The target is an NADPH-dependent FMN reductase-like domain-containing protein from bacteria.

Target sequence: MKLMIIWGSTRQERKGGPVAYWVKSVAKRDKRFDKVDFVDLRELNLPFYDEPVDAFSIAKPEDYTSPEGQAWAERVIKSDAVILVTPEYNHGPPAVLKNALDYVGNPWIDKPVGLISYGGRVGGARAIEQLRSITIELGLINVANAIHFVRFSRTFESGEEPSEVSNESLQKMFSEIIRLHTAFSKP

Starting minibinder: GRDFSNALMKKYYKKLMKKFKKKMKKLGMDDVAKLSAADKDLLVSLFRKSAREFLSDEKNVGESLSEDDIDEIISYFMMLFYQYLNSN

This is the structural model for those sequences.
């Protein structure tokens, strides 16, 4: 299956790089994913959503007025499942992540979504809980187990491997994504 | 693809980093604590390019790696390099 990984940070001092690339590295080694599409939202550089209609009213990518919107919608359509990797800004997800989610409507429906956060004392857990409401509204199917990197500056020091618990949690998330995708793809 | 152990990928990373730190020194960017965010972004871009060149050269890794193998190893290298840039 084809997995999309969205890294939702555009802030200077990109502290989340170890988490985002850990997820990418482990996913690329998992043979159950035949394609891993890694989306760095800073590189994507999506302008604020400015279509005259709700994204759910846009029938196909060619109907976007912006080339960025068309390209992004096509990329989402090609994915079978999504993982969001995000910091927490002011108790919520970064604005850039909300914008990327807002750009697309129907192509989100029935895709499994895994949620991974990093931060200080709560590891971005409040951003995750807001994303659950957002992703439910978009028709994404939430994996119940989220991953939170608490006290992130201490977890991924230079040269350290992620913990066995972290690796087990990610494998569990991948297995649940695959299970949900299989369940929603059956006639 | 080939299964690459973390130990093997760390060995390749260490060889690459010896060379890349010399490049950082020539650029005046060898003190990570003093780097601006823009400097770190430049180094990430340069490191990614250097990593691909390194892994594409059989002399560095002792074998010919496929493009998929190179992409897999680079993903692991990027994790380590971001940890390095965050080490302050």
């Amino acid at each position: 299956m084809k997995l999309m990984i969205i890294w939702g940070s555009t802030r200077q001092e990109r502290k989340g790089g170890p988490v985002a690339y850990w997820v990418k590295s482990v996913a690329k080694r998992d043979k159950r994913f035949d394609k891993v599409d890694f989306v760095d939202l800073r590189e994507l550089n999506l302008p604020f959503y400015d279509e005259p209609v709700d994204a759910f009213s846009i029938a196909k990518p060619e109907d976007y007025t912006s080339p960025e919107g068309q390209a992004w919608a096509e990329r989402v359509i090609k994915s079978d499942a999504v993982i969001l990797v995000t910091p927490e800004y002011n108790h919520g997800p970064p604005a850039v992540l909300k914008n990327a989610l807002d750009y697309v409507g129907n192509p989100w429906i029935d895709k499994p979504v895994g949620l991974i956060s990093y931060g200080g004392r709560v590891g971005g857990a409040r951003a995750i809980e807001q994303l659950r409401s957002i992703t439910i509204e978009l028709g994404l199917i939430n994996v119940a187990n989220a991953i939170h990197f608490v006290r992130f500056s201490r977890t991924f020091e230079s040269g350290e491997e992620p913990s066995e618990v972290s690796n087990e949690s990610l494998q569990k998330m991948f297995s649940e994504i695959i299970r949900l995708h299989t369940a929603f793809s059956k006639p | 693809g080939r299964d690459f152990s973390n130990a093997l990928m760390k060995k390749y990373y260490k060889k690459l980093m010896k060379k890349f730190k010399k490049k950082m020194k020539k650029l005046g960017m060898d003190d990570v604590a003093k780097l601006s965010a823009a400097d770190k972004d430049l180094l990430v871009s340069l490191f990614r390019k250097s990593a691909r060149e390194f892994l594409s050269d059989e002399k560095n890794v002792g074998e010919s790696l496929s493009e998929d193998d190179i992409d897999e190893i680079i993903s692991y290298f990027m994790m380590l390099f971001y940890q390095y840039l965050n080490s302050n």

All the structures and binding effects described here were predicted by computation, and none was measured.

## Design 1: G1Y, S75M and Q83V

In the starting binder, our first reference, Gly1 grazed target Lys31 and Ser75 rested against target Lys24 and Ser25. Binder Gln83 lay against target Pro18, Phe156 and Glu157, hydrogen bonding to the backbone of Gly159 and Glu160.

With these edits, predicted affinity fell sharply. The variant had no reliable binding pose, so contacts could not explain why. Valine cannot make glutamine's side-chain hydrogen bonds, but any of the edits could have contributed.

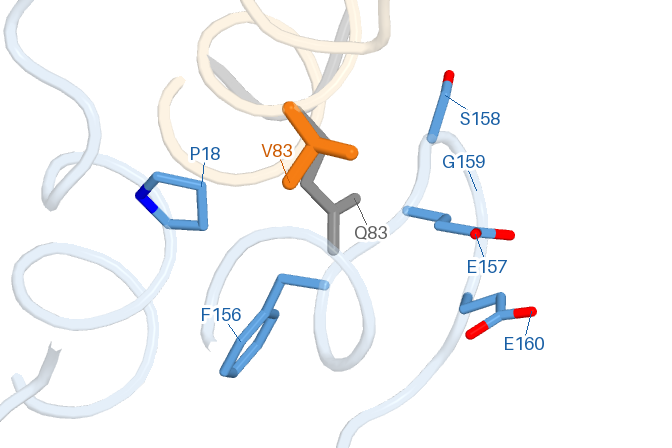
Q83V laid onto the reference pose, with the old side chain in gray, the new one in orange and target residues, including Pro18, Phe156 and Glu160, in blue. Throughout, dashed lines are the polar contacts of just the one model drawn; the description keeps to bonds found in a majority of the models.

## Design 2: Y82V and Q83I

Binder Tyr82 nestled against target Trp7, Gly17, Pro18 and Tyr21, while its neighbor Gln83 bonded to the target's Gly159 loop.

The prediction for Y82V with Q83I was a large impairment, with no dependable pose. Valine probably covered too little of the ring's patch, and both replacements are beta-branched, a shape that helices tend to dislike.

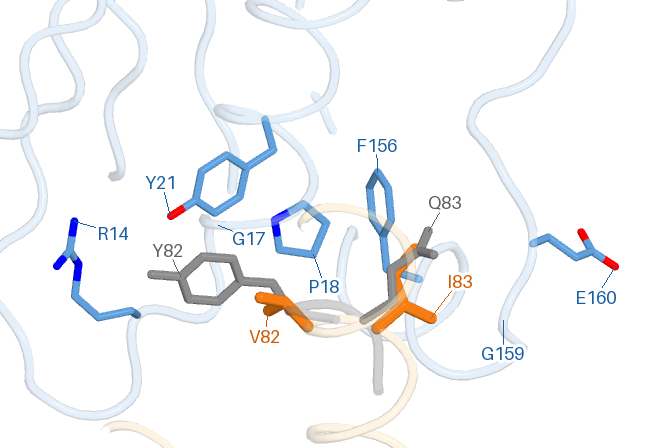
Y82V and Q83I beside target Pro18, Tyr21 and Phe156.

## Design 3: K40N and S75I

Binder Lys40 formed a salt bridge with target Glu13, though it also sat near the like charge of target Lys15. Binder Ser75 touched the target helix at Lys24 and Ser25.

This variant lost predicted affinity. Ile75 reached target Lys28 as well, but Asn40 made no lasting contact, and the bridge from binder Arg48 to target Glu43 disappeared. The lost charge pairs may have outweighed the added packing.

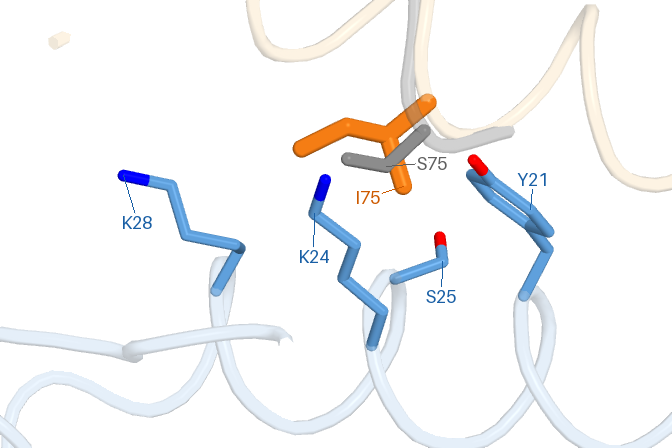
S75I beside target Lys24, Ser25 and Lys28.

## Design 4: G1D and E72I

Gly1, at the binder's tip, only brushed target Lys31. Glu72, in its third helix, leaned on target Arg29.

With G1D and E72I, predicted affinity rose, and this design became the reference. Asp1 found no stable partner, while Ile72 packed against both target Lys28 and Arg29. Binder Tyr82 also reached target Arg14, although binder Arg48 lost its bridge to Glu43. Lysine and arginine have long hydrocarbon stems, which plausibly suited isoleucine, but neither edit was tested alone.

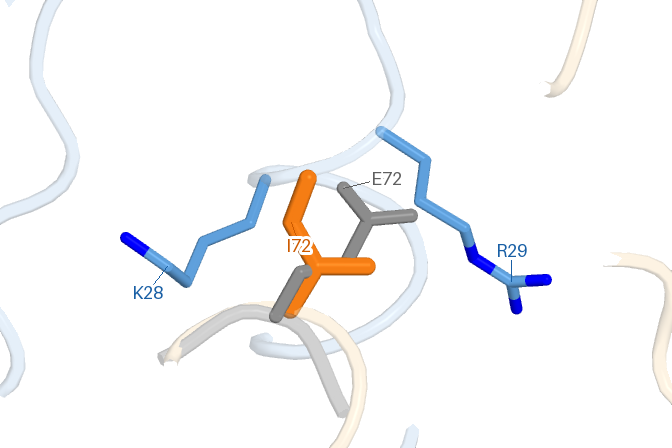
E72I beside target Lys28 and Arg29.

## Design 5: R48K and D71L

Arg48, in the binder's second helix, hydrogen bonded to target Tyr21. Binder Asp71 was only just within reach of target Lys28.

The computed outcome was a severe impairment, and the binder could not be placed with confidence. The cause remained unclear, since there were no new contacts to inspect and both residues had changed together.

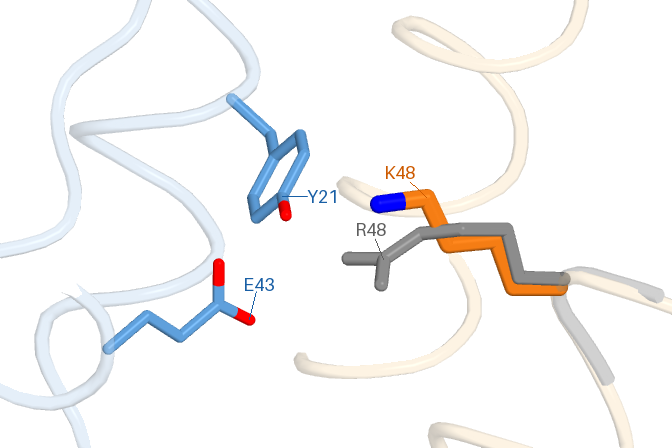
R48K beside target Tyr21 and Glu43.

## Design 6: D41K and N86D

Binder Asp41 made a salt bridge with target Arg42. Near the binder's far end, Asn86 lay against target Lys15 and hydrogen bonded to its backbone.

The variant lost much of its predicted affinity and had no convincing pose. D41K would turn attraction to Arg42 into repulsion, and N86D would remove a side-chain hydrogen bond donor. Either could have mattered.

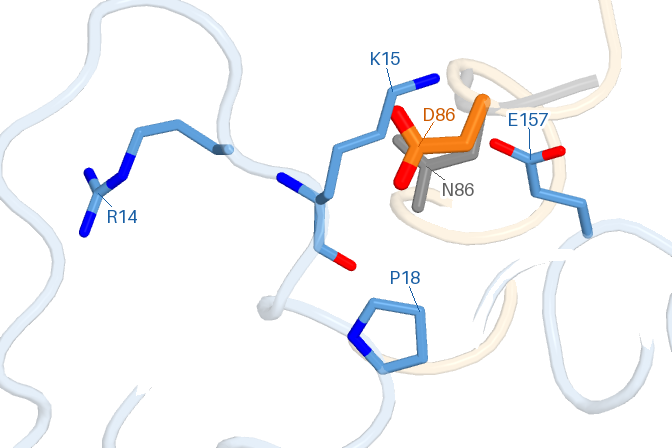
N86D laid onto the reference pose, near target Arg14, Lys15 and Pro18.

## Design 7: S75Y and Y82D

The binder's small Ser75 sat against target Lys24 and Ser25, while its Tyr82 spanned target Trp7, Arg14, Gly17, Pro18 and Tyr21.

With S75Y and Y82D, modelled affinity dropped steeply, and no trustworthy pose emerged. Burying aspartate's charge on a largely nonpolar patch would probably be costly, and tyrosine at 75 may have crowded the target helix.

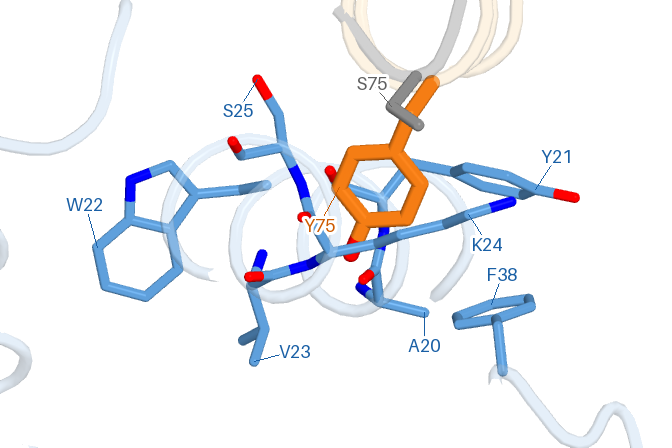
S75Y laid onto the reference pose, near target Tyr21, Lys24 and Ser25.

## Design 8: A37G, R48Q and Q83F

Binder Ala37 touched target Gln12, and binder Arg48 bonded to target Tyr21. Binder Gln83 contacted target Pro18, Phe156 and Gly159 and hydrogen bonded to the Glu160 backbone.

The prediction was an improvement, and all three edits entered the reference. Gly37 made a backbone hydrogen bond to target Glu13, Gln48 had no persistent contact, and Phe83 lay along target Thr155, Gly159 and Glu160. Binder Met9 and Met79 picked up target Arg29 and Glu161 respectively, and binder Lys10 gained a salt bridge to target Glu160, while Tyr82 let go of target Arg14.

Glycine leaves a loop's backbone exposed, which may have suited a flat ring at 83, though the credit cannot be divided among the edits. The Arg48 hydrogen bond was evidently dispensable in this combination.

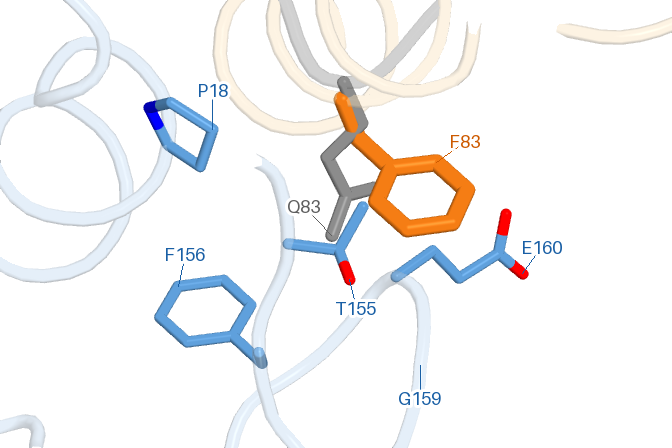
Q83F beside target Thr155, Gly159 and Glu160.

## Design 9: D1K and F83Y

Binder Asp1 skimmed target Lys31, and binder Phe83 covered the target loop at Thr155, Gly159 and Glu160.

This variant gained predicted affinity and became the reference. Lys1 packed against target Lys31 and hydrogen bonded to the backbone of Lys28, Asp30 and Phe33. Tyr83 stayed on target Gly159 and Glu160. Binder Met79 traded target Glu161 for Phe156, and binder Asn86 lost a bond to the target's Arg154 backbone.

Backbone carbonyls at the end of a helix are good partners for a positive amino group. That makes Lys1 an appealing explanation, although F83Y may have contributed.

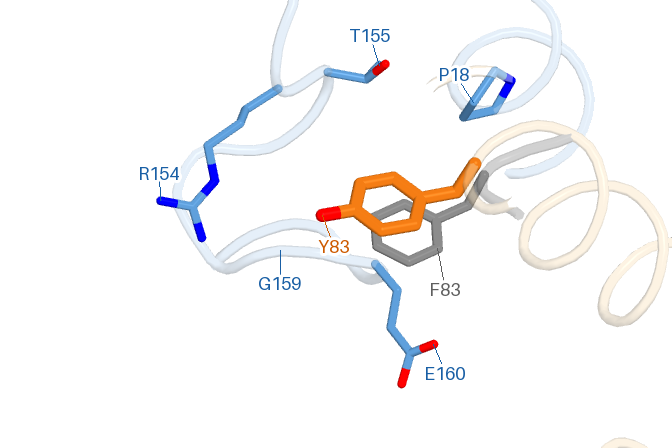
F83Y beside target Thr155, Gly159 and Glu160.

## Design 10: S75D and M78L

Both binder residues faced the same target helix, Ser75 at Lys24 and Ser25, and Met78 at Tyr21.

With S75D and M78L, predicted affinity fell. Asp75 formed salt bridges with target Lys24 and Lys28, and Leu78 still met Tyr21. However, binder Lys10, Ile72 and Met79 lost their respective links to target Glu160, Lys28 and Phe156. The new bridges may not have repaid those losses and the cost of stripping water from aspartate.

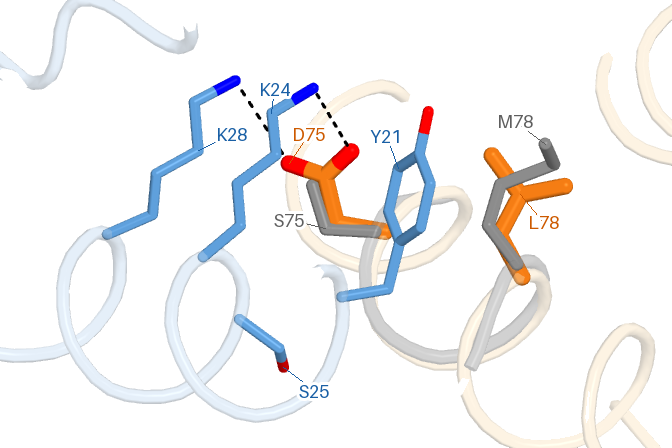
S75D and M78L beside target Tyr21, Lys24, Ser25 and Lys28.

## Design 11: M78W and Y83Q

Binder Met78 rested on target Tyr21, and binder Tyr83 on target Gly159 and Glu160.

The computed effect was a large impairment. Trp78 kept the Tyr21 contact, while Gln83 returned to target Pro18, Phe156 and the Glu160 backbone. Binder Lys10 lost its bridge to target Glu160, and binder Lys40 and Met79 stopped packing against Glu13 and Phe156 respectively. Tryptophan's bulk may have shifted the fit, compounding the loss of the ring at 83.

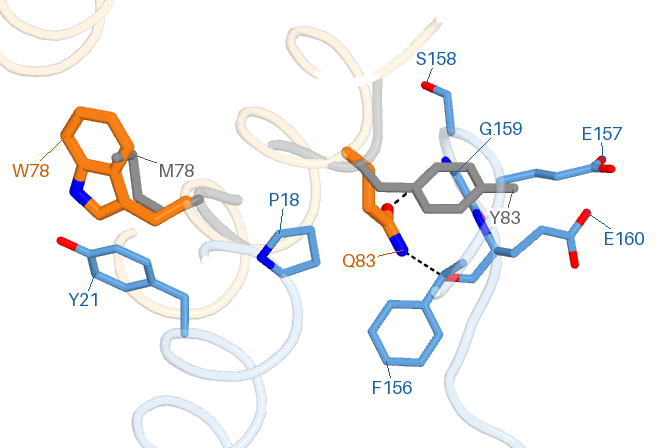
M78W and Y83Q beside target Pro18, Tyr21, Phe156 and Glu160.

## Design 12: D41P, D71G and Y76R

Binder Asp41 paired with target Arg42, and binder Asp71 grazed target Lys28. Binder Tyr76 both packed against and hydrogen bonded to target Glu161.

The variant suffered a large loss of predicted affinity and had no well-defined pose. Proline and glycine both tend to destabilize helices, so the binder's own structure may have suffered. Arginine at 76 could in principle pair with Glu161, but would also bring positive charge near target Arg29.

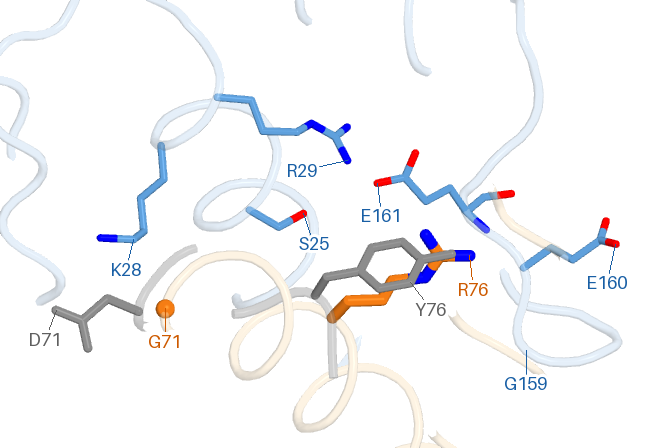
Y76R and D71G beside target Lys28, Arg29 and Glu161.

## Design 13: K1G, Y83Q and N86Q

Binder Lys1 held the target backbone at Lys28, Asp30 and Phe33. Binder Tyr83 lay on the target's Gly159 loop, and Asn86 bonded to the backbone of target Lys15.

With these edits, predicted affinity fell a long way. Gly1 made only glancing contacts, and Gln83 touched target Pro18 and Phe156. Gln86 bonded to the backbone of target Arg14 and Lys15, but binder Lys10 lost its bridges to target Glu160 and Glu161. The new backbone bonds apparently could not replace what was given up.

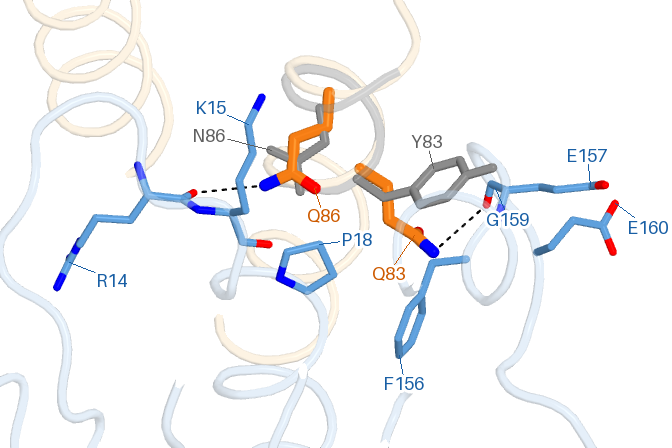
Y83Q and N86Q beside target Arg14, Lys15, Pro18 and Phe156.

## Design 14: D71Q and Y76E

Binder Asp71 sat at the interface's edge near target Lys28, while binder Tyr76 engaged target Glu161 through packing and a hydrogen bond.

The predicted result was a major impairment. Gln71 remained peripheral. Glu76 hydrogen bonded to target Ser25 and formed a salt bridge with Arg29, but sat close to the negative Glu161, which lost its bond to binder Asn6. Repulsion and the missing ring plausibly outweighed the new pairings.

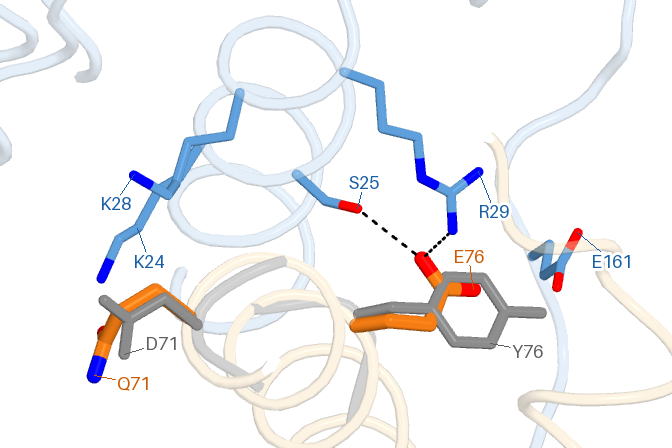
Y76E and D71Q beside target Ser25, Lys28, Arg29 and Glu161.

## Design 15: Y82V and N86D

Binder Tyr82 occupied the target patch formed by Trp7, Gly17, Pro18 and Tyr21. One helical turn along, Asn86 held the backbone of target Lys15.

This variant was predicted to lose a great deal of affinity, and its placement was uncertain. Each edit had already appeared in a design that fared badly. That fits a need for the ring, the amide or both, without separating them.

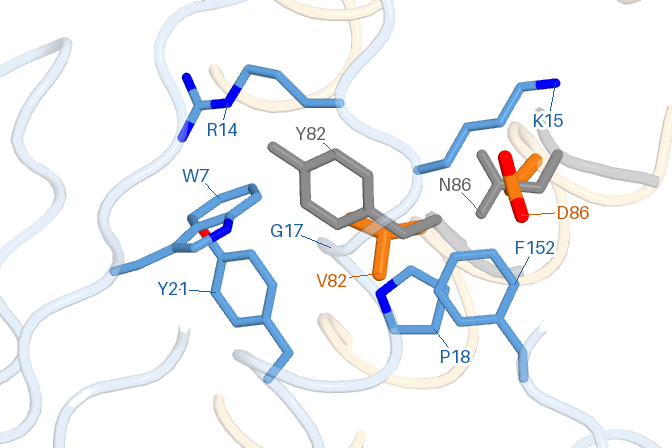
Y82V and N86D beside target Trp7, Lys15, Pro18 and Tyr21.

## Design 16: K1G and Y83Q

These edits restored two starting residues, replacing the binder's Lys1 at the end of the target helix and its Tyr83 on target Gly159 and Glu160.

With K1G and Y83Q, computed affinity declined. Gly1 only brushed the target, while Gln83 regained target Pro18, Phe156 and the Glu160 backbone. Binder Lys10 and Leu80 lost their hold on Glu160, and Met79 left target Phe156. The decline was milder than in design 13, which differed only by N86Q, suggesting that the shorter asparagine fitted position 86 better.

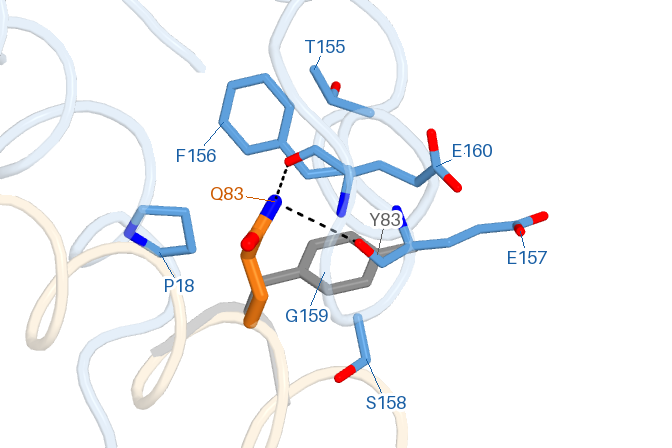
Y83Q beside target Pro18, Phe156 and Glu160.

## Design 17: L80N and Y82H

Binder Leu80 packed against target Glu160, and binder Tyr82 reached across target Gly17, Pro18 and Tyr21 to Trp7.

The modelled outcome was a large impairment. Asn80 merely skimmed target Gly159, and His82 kept the rest of its patch but no longer reached Trp7. Binder Lys10 also lost its bridge to target Glu161. Both replacements are smaller and more polar, so reduced nonpolar packing is a likely reason.

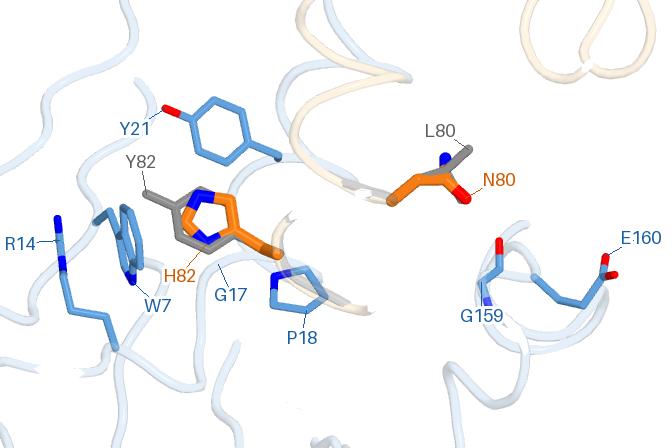
Y82H and L80N beside target Trp7, Pro18, Tyr21 and Gly159.

## What this target wants

Design 9 was the best overall, with far better predicted binding than the start. It carried G1K, A37G, R48Q, E72I and Q83Y.

Final sequence: KRDFSNALMKKYYKKLMKKFKKKMKKLGMDDVAKLSGADKDLLVSLFQKSAREFLSDEKNVGESLSEDDIDIIISYFMMLFYYYLNSN

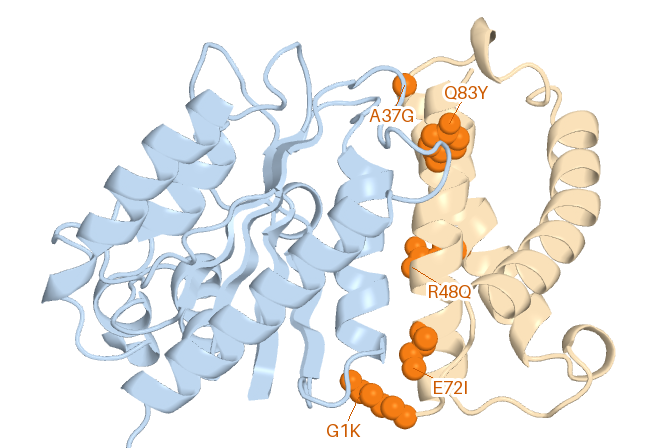
The final complex, with the target in pale blue, the binder in pale orange and side chains that differ from the start as orange spheres.

The predictions favored a binder whose third helix presented a broad nonpolar and aromatic face. Met78, Met79 and Tyr82 covered the area around target Pro18 and Tyr21, and every design that replaced Tyr82 fared far worse. Ile72 lay on target Lys28 and Arg29, while Tyr76, Leu80 and an aromatic ring at 83 met the target loop from Gly159 to Glu161.

Around that face, they favored well-placed polar groups on the binder: Lys1 and Asn86 for exposed target backbone, Asn6 for target Arg29 and Glu161, Lys10 for Glu160 and Glu161, Lys40 for Glu13, and Asp41 for Arg42. No design that replaced the small, neutral Ser75 did as well as its reference.

Because edits came in groups, these preferences are inferences. Within that limit, the predictions argued against shrinking position 82, adding bulk or charge at 75, enlarging 78, putting a charge at 76 or 86, or placing lysine or proline at 41. They also favored preserving the existing fit over adding salt bridges that came at the expense of other contacts.